Designing a nanobody against an Amycolatopsis SH3 domain-containing protein

Target, an SH3 domain-containing protein from Amycolatopsis: MRISKTLTAAALTLAAAAATISPALAAPALAPYRVTPWHDARVRQLPTTHSQQVDYVTADNGYDAYCWTHGENIEGNDIWVRQLGDTYKQGYVAAYYLKGGVTGGVGTQCG

Starting nanobody, numbered sequentially rather than by an antibody scheme: DVQLQASGGGSVQAGGSLRLSCVASQNISSFMGMGWYRQVPGSQRERVALIFDDTTKYAGSVEGRFTISRDNAKNSIYLQMNNLKPEDSAVYYCRASDDDSYWGQGTQVTVSS

This is the structural model for those sequences.
Amino acid sequence: MRISKTLTAAALTLAAAAATISPALAAPALAPYRVTPWHDARVRQLPTTHSQQVDYVTADNGYDAYCWTHGENIEGNDIWVRQLGDTYKQGYVAAYYLKGGVTGGVGTQCG
Amino acid sequence: DVQLQASGGGSVQAGGSLRLSCVASQNISSFMGMGWYRQVPGSQRERVALIFDDTTKYAGSVEGRFTISRDNAKNSIYLQMNNLKPEDSAVYYCRASDDDSYWGQGTQVTVSS
């Protein structure tokens, strides 16, 4: 679980824990970004409001995020971010709902 | 305007059970998600149990003891709290998410040792 300030505080012990973590567990590949929505939003199966909701996000919580892609235009922004939601399912959130600029602060485009 | 009414709090001895109810003023099947939170004075509200469709998620401290459920026909969610501990004492709030967050009034749970 890497939502909330306590998750990032658990990461504050990372100076010692990172030295002991096996590189085979792909530490930097799990979730290179952290995003914070400014508004509650649905996590969708595909980057469109026409796909099924698979989870949701809560304003001001932090979520592990992987990459951004183009999808349905939401309020002038066609960027969607592949990330986890409150029940830890992965899907797409319209970046319009995220703090941190047009991509929600995610620097990597989905492959 | 969405209104949520939480009830079912009370005082019990450790090991006891309580069932919280939260009734919404509109159809709950349209919400993005719902859940129960709790707050001890001086602390932030913490997530206790979340529900979306048939998916549930619990705080580690309550997993195995608490069960969230919903009844769409009654526009309600519930929190069954078993094997209660003094650490579970808090004001409990129900929450619904849609275009905004909606919070119920708190209901006090007090667990004495």

Nothing here was measured: all structures and binding effects are computational predictions.

1. The first design made the changes T56Q/K57H in CDR2. The starting nanobody, which served as the template, had no reliable placement on the target, so neither old residue had assignable contacts. With these changes, engagement with the target was predicted to be impaired. The variant could not be placed reliably either, leaving no structural explanation, and the template was kept.

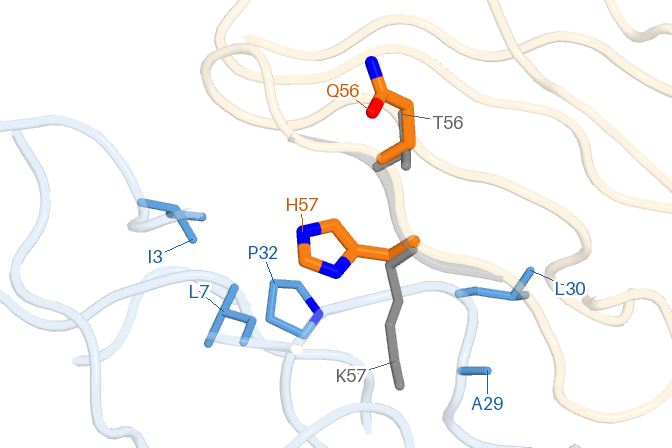
T56Q/K57H near target I3, L7, A29, L30 and P32, with the old binder overlaid on the new pose, old side chains in gray, new ones in orange and target residues in blue. Dashes in these pictures mark polar contacts in a single prediction; the description keeps to bonds found in a majority of the models.

2. G33T/L50V added a side chain in CDR1 and shortened one in CDR2, both at positions with no known partners. Swapped into the template, the pair weakened predicted binding. The binding mode remained uncertain, and neither change could be blamed alone.

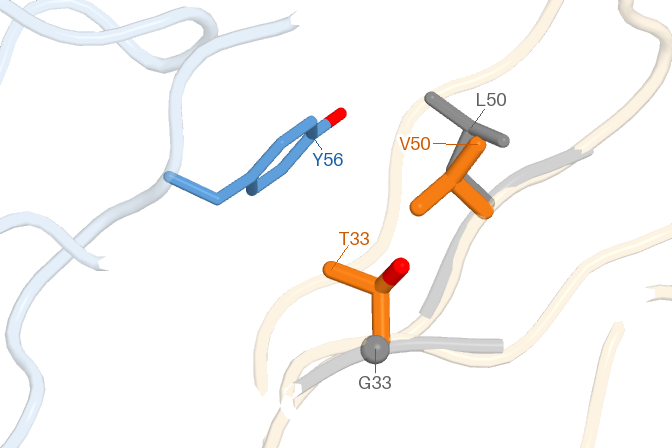
G33T/L50V near target Y56, with the old binder overlaid on the new pose.

3. M32F/S97G put an aromatic ring in CDR1 and removed a hydroxyl side chain from CDR3, again with no established contacts to go on. In silico, this lowered affinity. No dependable complex emerged to explain why, so the starting sequence stayed as the template.

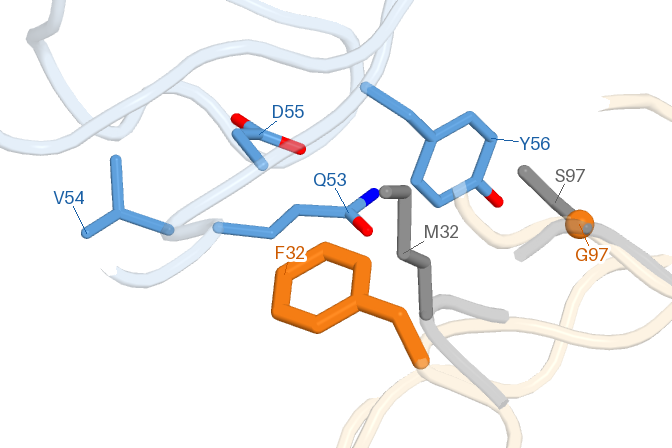
M32F/S97G near target Q53, V54, D55 and Y56, with the old binder overlaid on the new pose.

4. T55S/T56Q replaced two adjacent CDR2 threonines whose contacts were undefined. The computed effect on binding was strongly favorable, and this design became the template. The nanobody now had a well-defined position, with its S55 against target T87 and K89 and its Q56 just grazing T87. Removing two beta-branched side chains may have let the loop settle against the target, but the credit belonged to the pair.

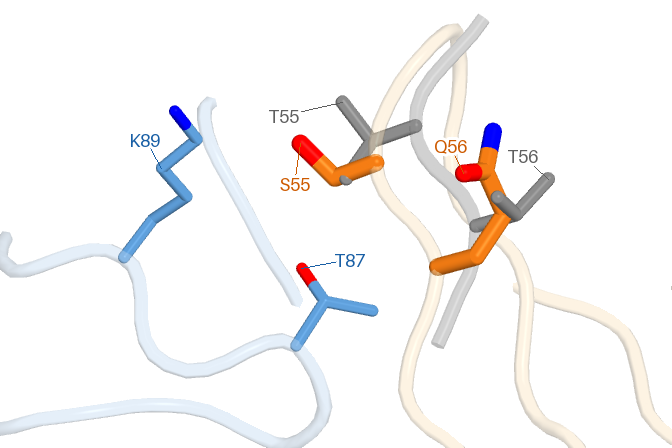
T55S/T56Q beside target T87 and K89.

5. Next came M32W/F52V/K57I. Binder M32 lay against target D40, A41, R42 and Y56 and made a backbone hydrogen bond to Q53. Binder F52 covered the target stretch from Q53 to Y56, and binder K57 rested on target Y88. Predicted binding deteriorated sharply, and the template was retained. The variant had no trustworthy placement. Enlarging one well-packed residue while shrinking another plausibly spoiled the fit, though the changes could not be separated.

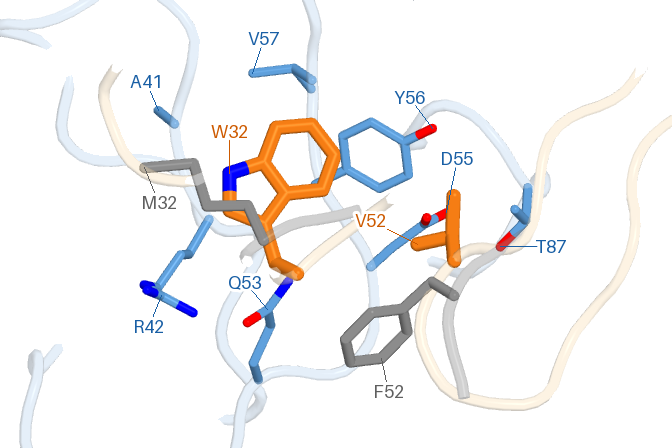
M32W and F52V overlaid on the earlier pose, near target A41, R42, Q53, D55 and Y56.

6. M34I/K57I altered the binder methionine that made a backbone hydrogen bond to target Y56 and the lysine resting on target Y88. Built from the template, this variant was predicted to be the far weaker binder. Its contacts could not be assigned. Isoleucine keeps the same backbone groups, but its branching might have disturbed the local shape at either site.

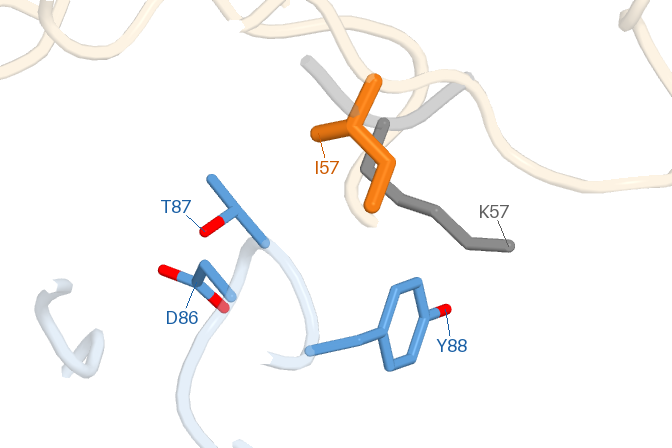
K57I beside target D86, T87 and Y88.

7. L50F changed only the CDR2 leucine that sat against target D86. With phenylalanine there, engagement was expected to be severely impaired. The ring lay on target Y56 instead, and binder S97 gained packing against target D40. Meanwhile, the hydrogen bonds from binder M34 to target Y56 and from binder R95 to target T58 disappeared, as did the salt bridge from binder D98 to target R42. The bulky ring probably shifted the surrounding interface.

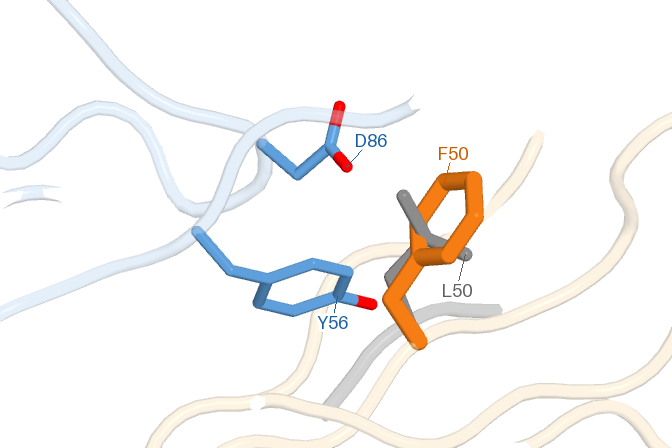
L50F beside target Y56 and D86.

8. F52Q/R95D replaced the ring covering target Q53 to Y56 and the CDR3 arginine that formed a salt bridge with target D40 and a hydrogen bond with T58. Introduced into the template, the pair greatly impaired modelled binding. No reliable complex remained. An aspartate facing target D40 would likely turn attraction into repulsion, and losing the ring may have added to the cost.

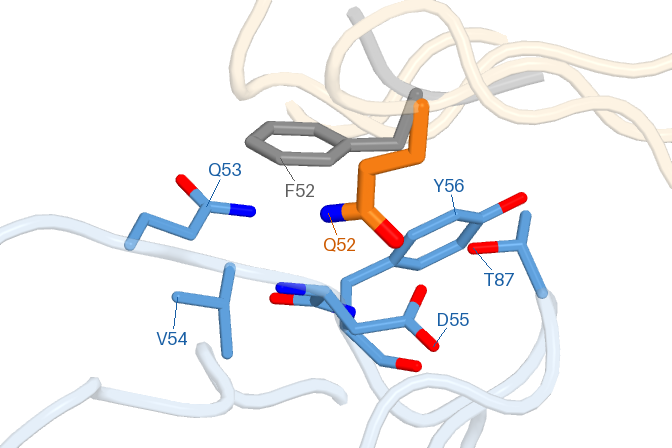
F52Q overlaid on the earlier pose, near target Q53 to Y56 and T87.

9. S29Y/F52G/Q56T involved a CDR1 serine with no stable contact, the ring over target Q53 to Y56, and the glutamine grazing target T87. By computation, these changes lowered affinity. Binder Y29 found no lasting partner, G52 only brushed target Y56 and T87, and binder T56 stayed marginal at T87. Binder S55 gained a hydrogen bond to target T87, which probably did not make up for the lost aromatic packing, although no change was isolated.

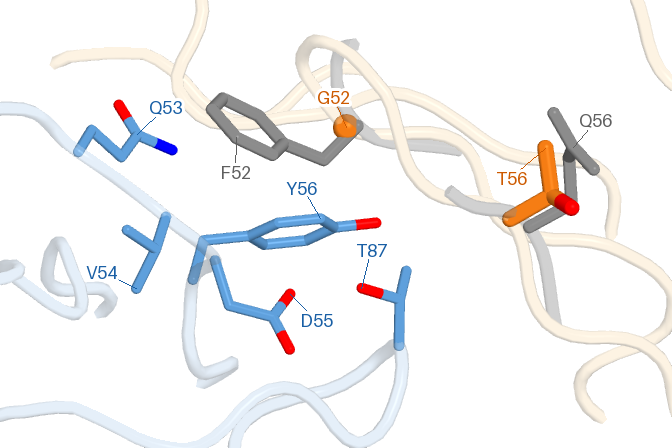
F52G and Q56T beside target Q53 to Y56 and T87.

10. S97G, now on its own, removed the CDR3 side chain of a residue that hydrogen-bonded to target D40 and leaned on target Y56. The predicted effect was highly detrimental. The nanobody lost its defined placement, suggesting that the small polar contact mattered, that glycine made the loop too flexible, or both.

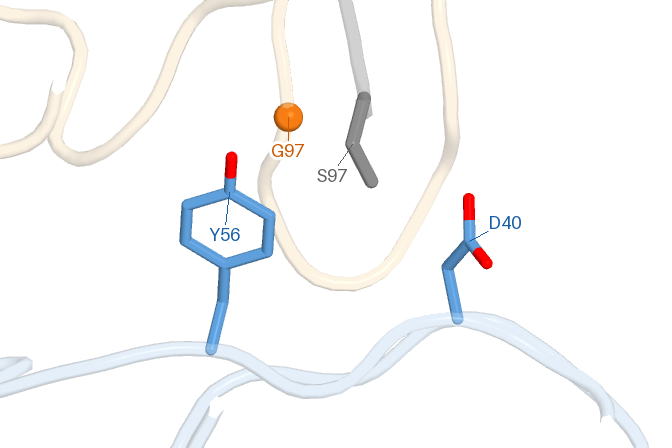
S97G beside target D40 and Y56.

11. F31W/F52H exchanged two binder rings: F31 lightly touched target R42 and Q53, while F52 lay along target Q53 to Y56. Modelled binding deteriorated markedly. New contacts could not be read with confidence. Histidine is smaller and more polar than phenylalanine and may have covered that stretch poorly, but the larger tryptophan could also have been responsible.

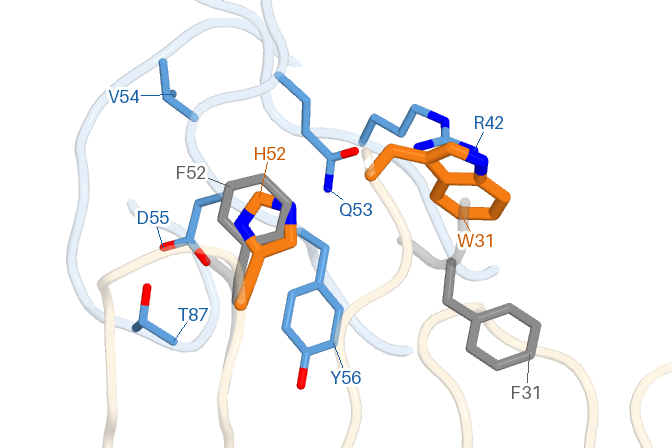
F31W/F52H overlaid on the earlier pose, near target R42, Q53 to Y56 and T87.

12. L50Y/K57V/R95E changed the binder residues that met target D86, Y88, and D40 with T58, respectively. The resulting variant was computed to be a much weaker binder than the template. It had no dependable binding mode. A bulky ring at position 50 and a negative charge facing target D40 were both plausible causes, echoing designs 7 and 8, while the valine's role was unknown.

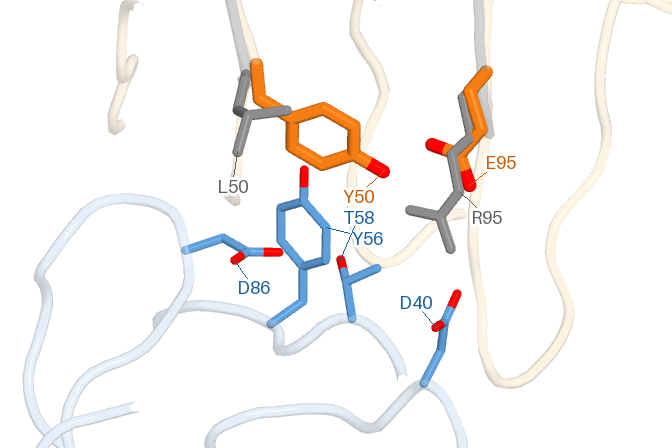
L50Y and R95E overlaid on the earlier pose, near target D40, Y56, T58 and D86.

13. In D54E/K57H/S101P, binder D54 had no persistent contact, K57 rested on target Y88, and binder S101 in CDR3 skimmed target D40. With all three changes, engagement was predicted to be enhanced, and this design became the template. The new residues behaved much like the old: E54 stayed free, H57 lay on target Y88 and P101 skimmed target D40. Binder R95 lost its hydrogen bond to target T58, binder S97 its packing on target Y56, and binder D98 its salt bridge with target R42. The contacts therefore did not explain the gain. Proline may have stiffened CDR3, but that was not tested separately.

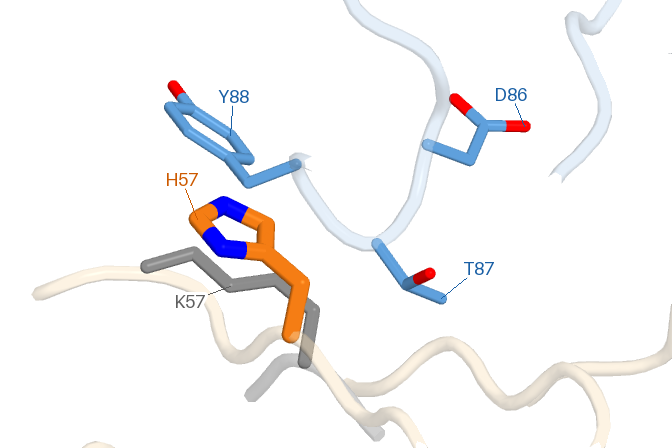
K57H beside target D86, T87 and Y88.

14. L50I swapped the leucine against target D86 for its isomer. Placed in the new template, it left predicted binding about the same and was not carried forward. Binder I50 touched target D86 and T87, while the backbone hydrogen bond from binder M34 to target Y56 was lost. A side chain of the same size seemed to be tolerated, perhaps because the gain and loss offset each other.

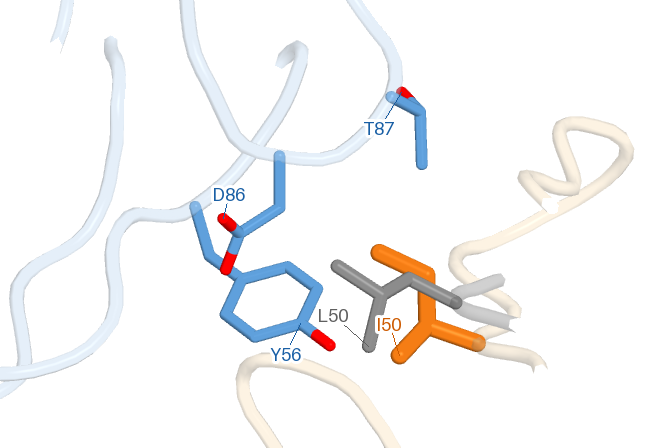
L50I beside target Y56, D86 and T87.

15. F52Y added a hydroxyl to the ring lying along target Q53 to Y56. In silico, affinity was essentially unaltered, so the template kept phenylalanine. The tyrosine preserved the packing and hydrogen-bonded to the backbone of target Q53, and binder S97 regained its contact with target Y56. The new bond may only have repaid the cost of taking the hydroxyl out of water.

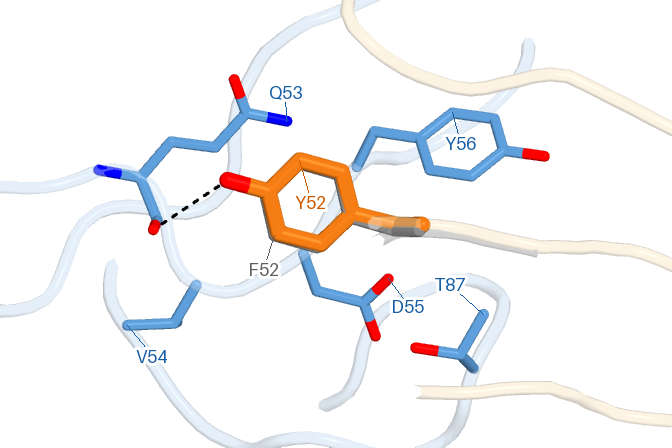
F52Y beside target Q53 to Y56 and T87.

16. R95S replaced the arginine whose remaining contact was the salt bridge with target D40. The computed effect was strongly detrimental. The nanobody could no longer be placed reliably. This single change showed that position 95 mattered even without a charge reversal, probably because serine has neither the reach nor the positive charge to pair with target D40.

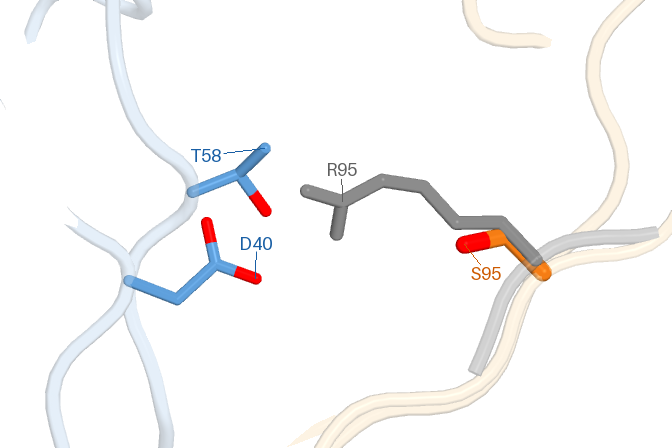
R95S overlaid on the earlier pose, near target D40 and T58.

17. F52V, alone this time, put a short branched side chain in place of the ring spanning target Q53 to Y56. Predicted binding deteriorated greatly. Valine reached target D55 and Y56 but not Q53 or V54, and binder M34 lost its backbone hydrogen bond to target Y56. Reduced coverage was a likely cause. Size may not have been everything, since the glycine in design 9 came with a milder loss, albeit with other changes and an earlier template.

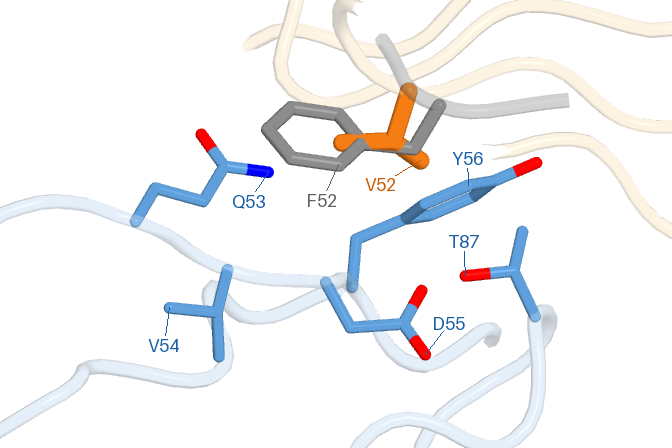
F52V beside target Q53 to Y56 and T87.

18. G33L added a large side chain to a CDR1 glycine that just reached target Y56. Compared with the template, the variant was predicted to be by far the weaker binder. It yielded no credible complex. Binder M32 and M34 on either side both made backbone hydrogen bonds to the target, so there was probably little room for leucine between them.

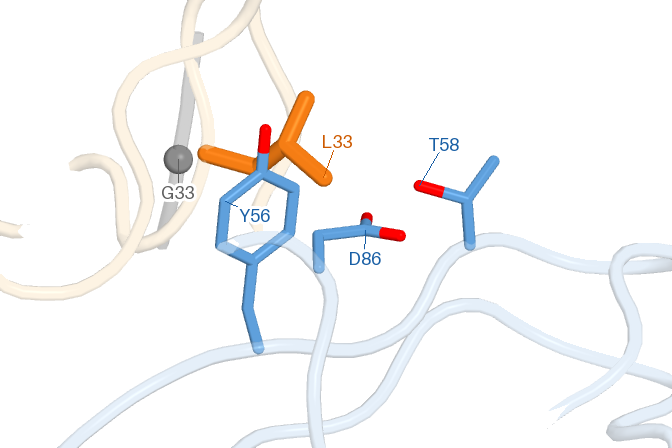
G33L overlaid on the earlier pose, near target Y56, T58 and D86.

19. L50Q put a polar amide in place of the leucine against target D86. Swapped into the template, it boosted modelled binding and was kept. Binder Q50 still lay against target D86 and added a hydrogen bond to target Y56, while binder S97 again leaned on that tyrosine. A slender, flexible side chain with a polar tip apparently suited the space between an aspartate and a tyrosine better than a purely hydrophobic one.

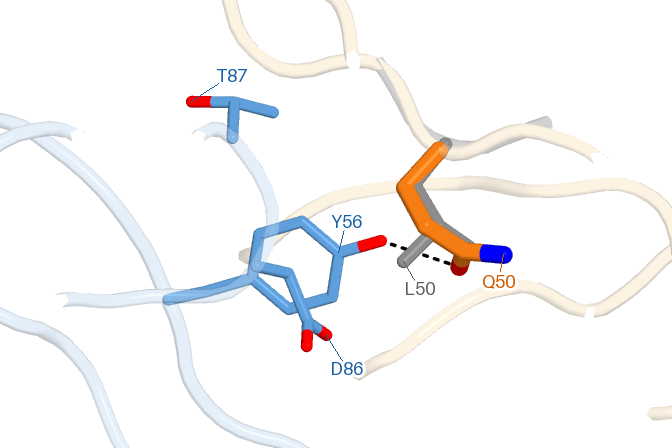
L50Q beside target Y56, D86 and T87.

Design 19 was the best overall. It carried L50Q/D54E/T55S/T56Q/K57H/S101P and was predicted to bind far better than the starting nanobody, with a confidently modelled interface.

Final sequence: DVQLQASGGGSVQAGGSLRLSCVASQNISSFMGMGWYRQVPGSQRERVAQIFDESQHYAGSVEGRFTISRDNAKNSIYLQMNNLKPEDSAVYYCRASDDDPYWGQGTQVTVSS

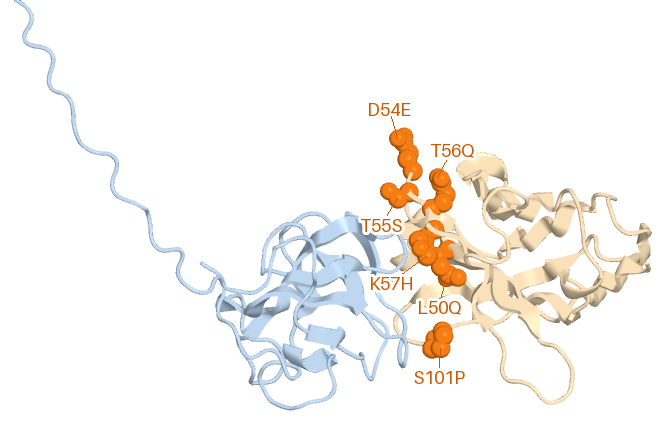
The whole final complex, with the target in pale blue, the binder in pale orange and side chains that differ from the start as orange spheres.

The predictions favored a binder that surrounded target Y56 and paired with target D40. In CDR1, that meant keeping M32 against target D40 to R42 and Y56, glycine at 33, and M34 with its backbone hydrogen bond. In CDR2, it meant glutamine at 50 and phenylalanine or tyrosine at 52. Binder S55 and H57 covered target T87 to K89, though both arrived alongside other changes. In CDR3, positively charged R95 and small, polar S97 engaged target D40. Binder D99 added a backbone hydrogen bond to target H39, and framework R47 touched target N61 and formed a salt bridge with D86.

On the evidence of single changes, the predictions disfavored bulk at binder position 33, a phenyl ring at 50, valine in place of the ring at 52, and the loss of R95 or S97. Acidic residues at 95, aromatic ones at 32 and branched hydrophobic ones at 57 also accompanied weaker predicted binding, but only in combinations, so the case against each was less direct.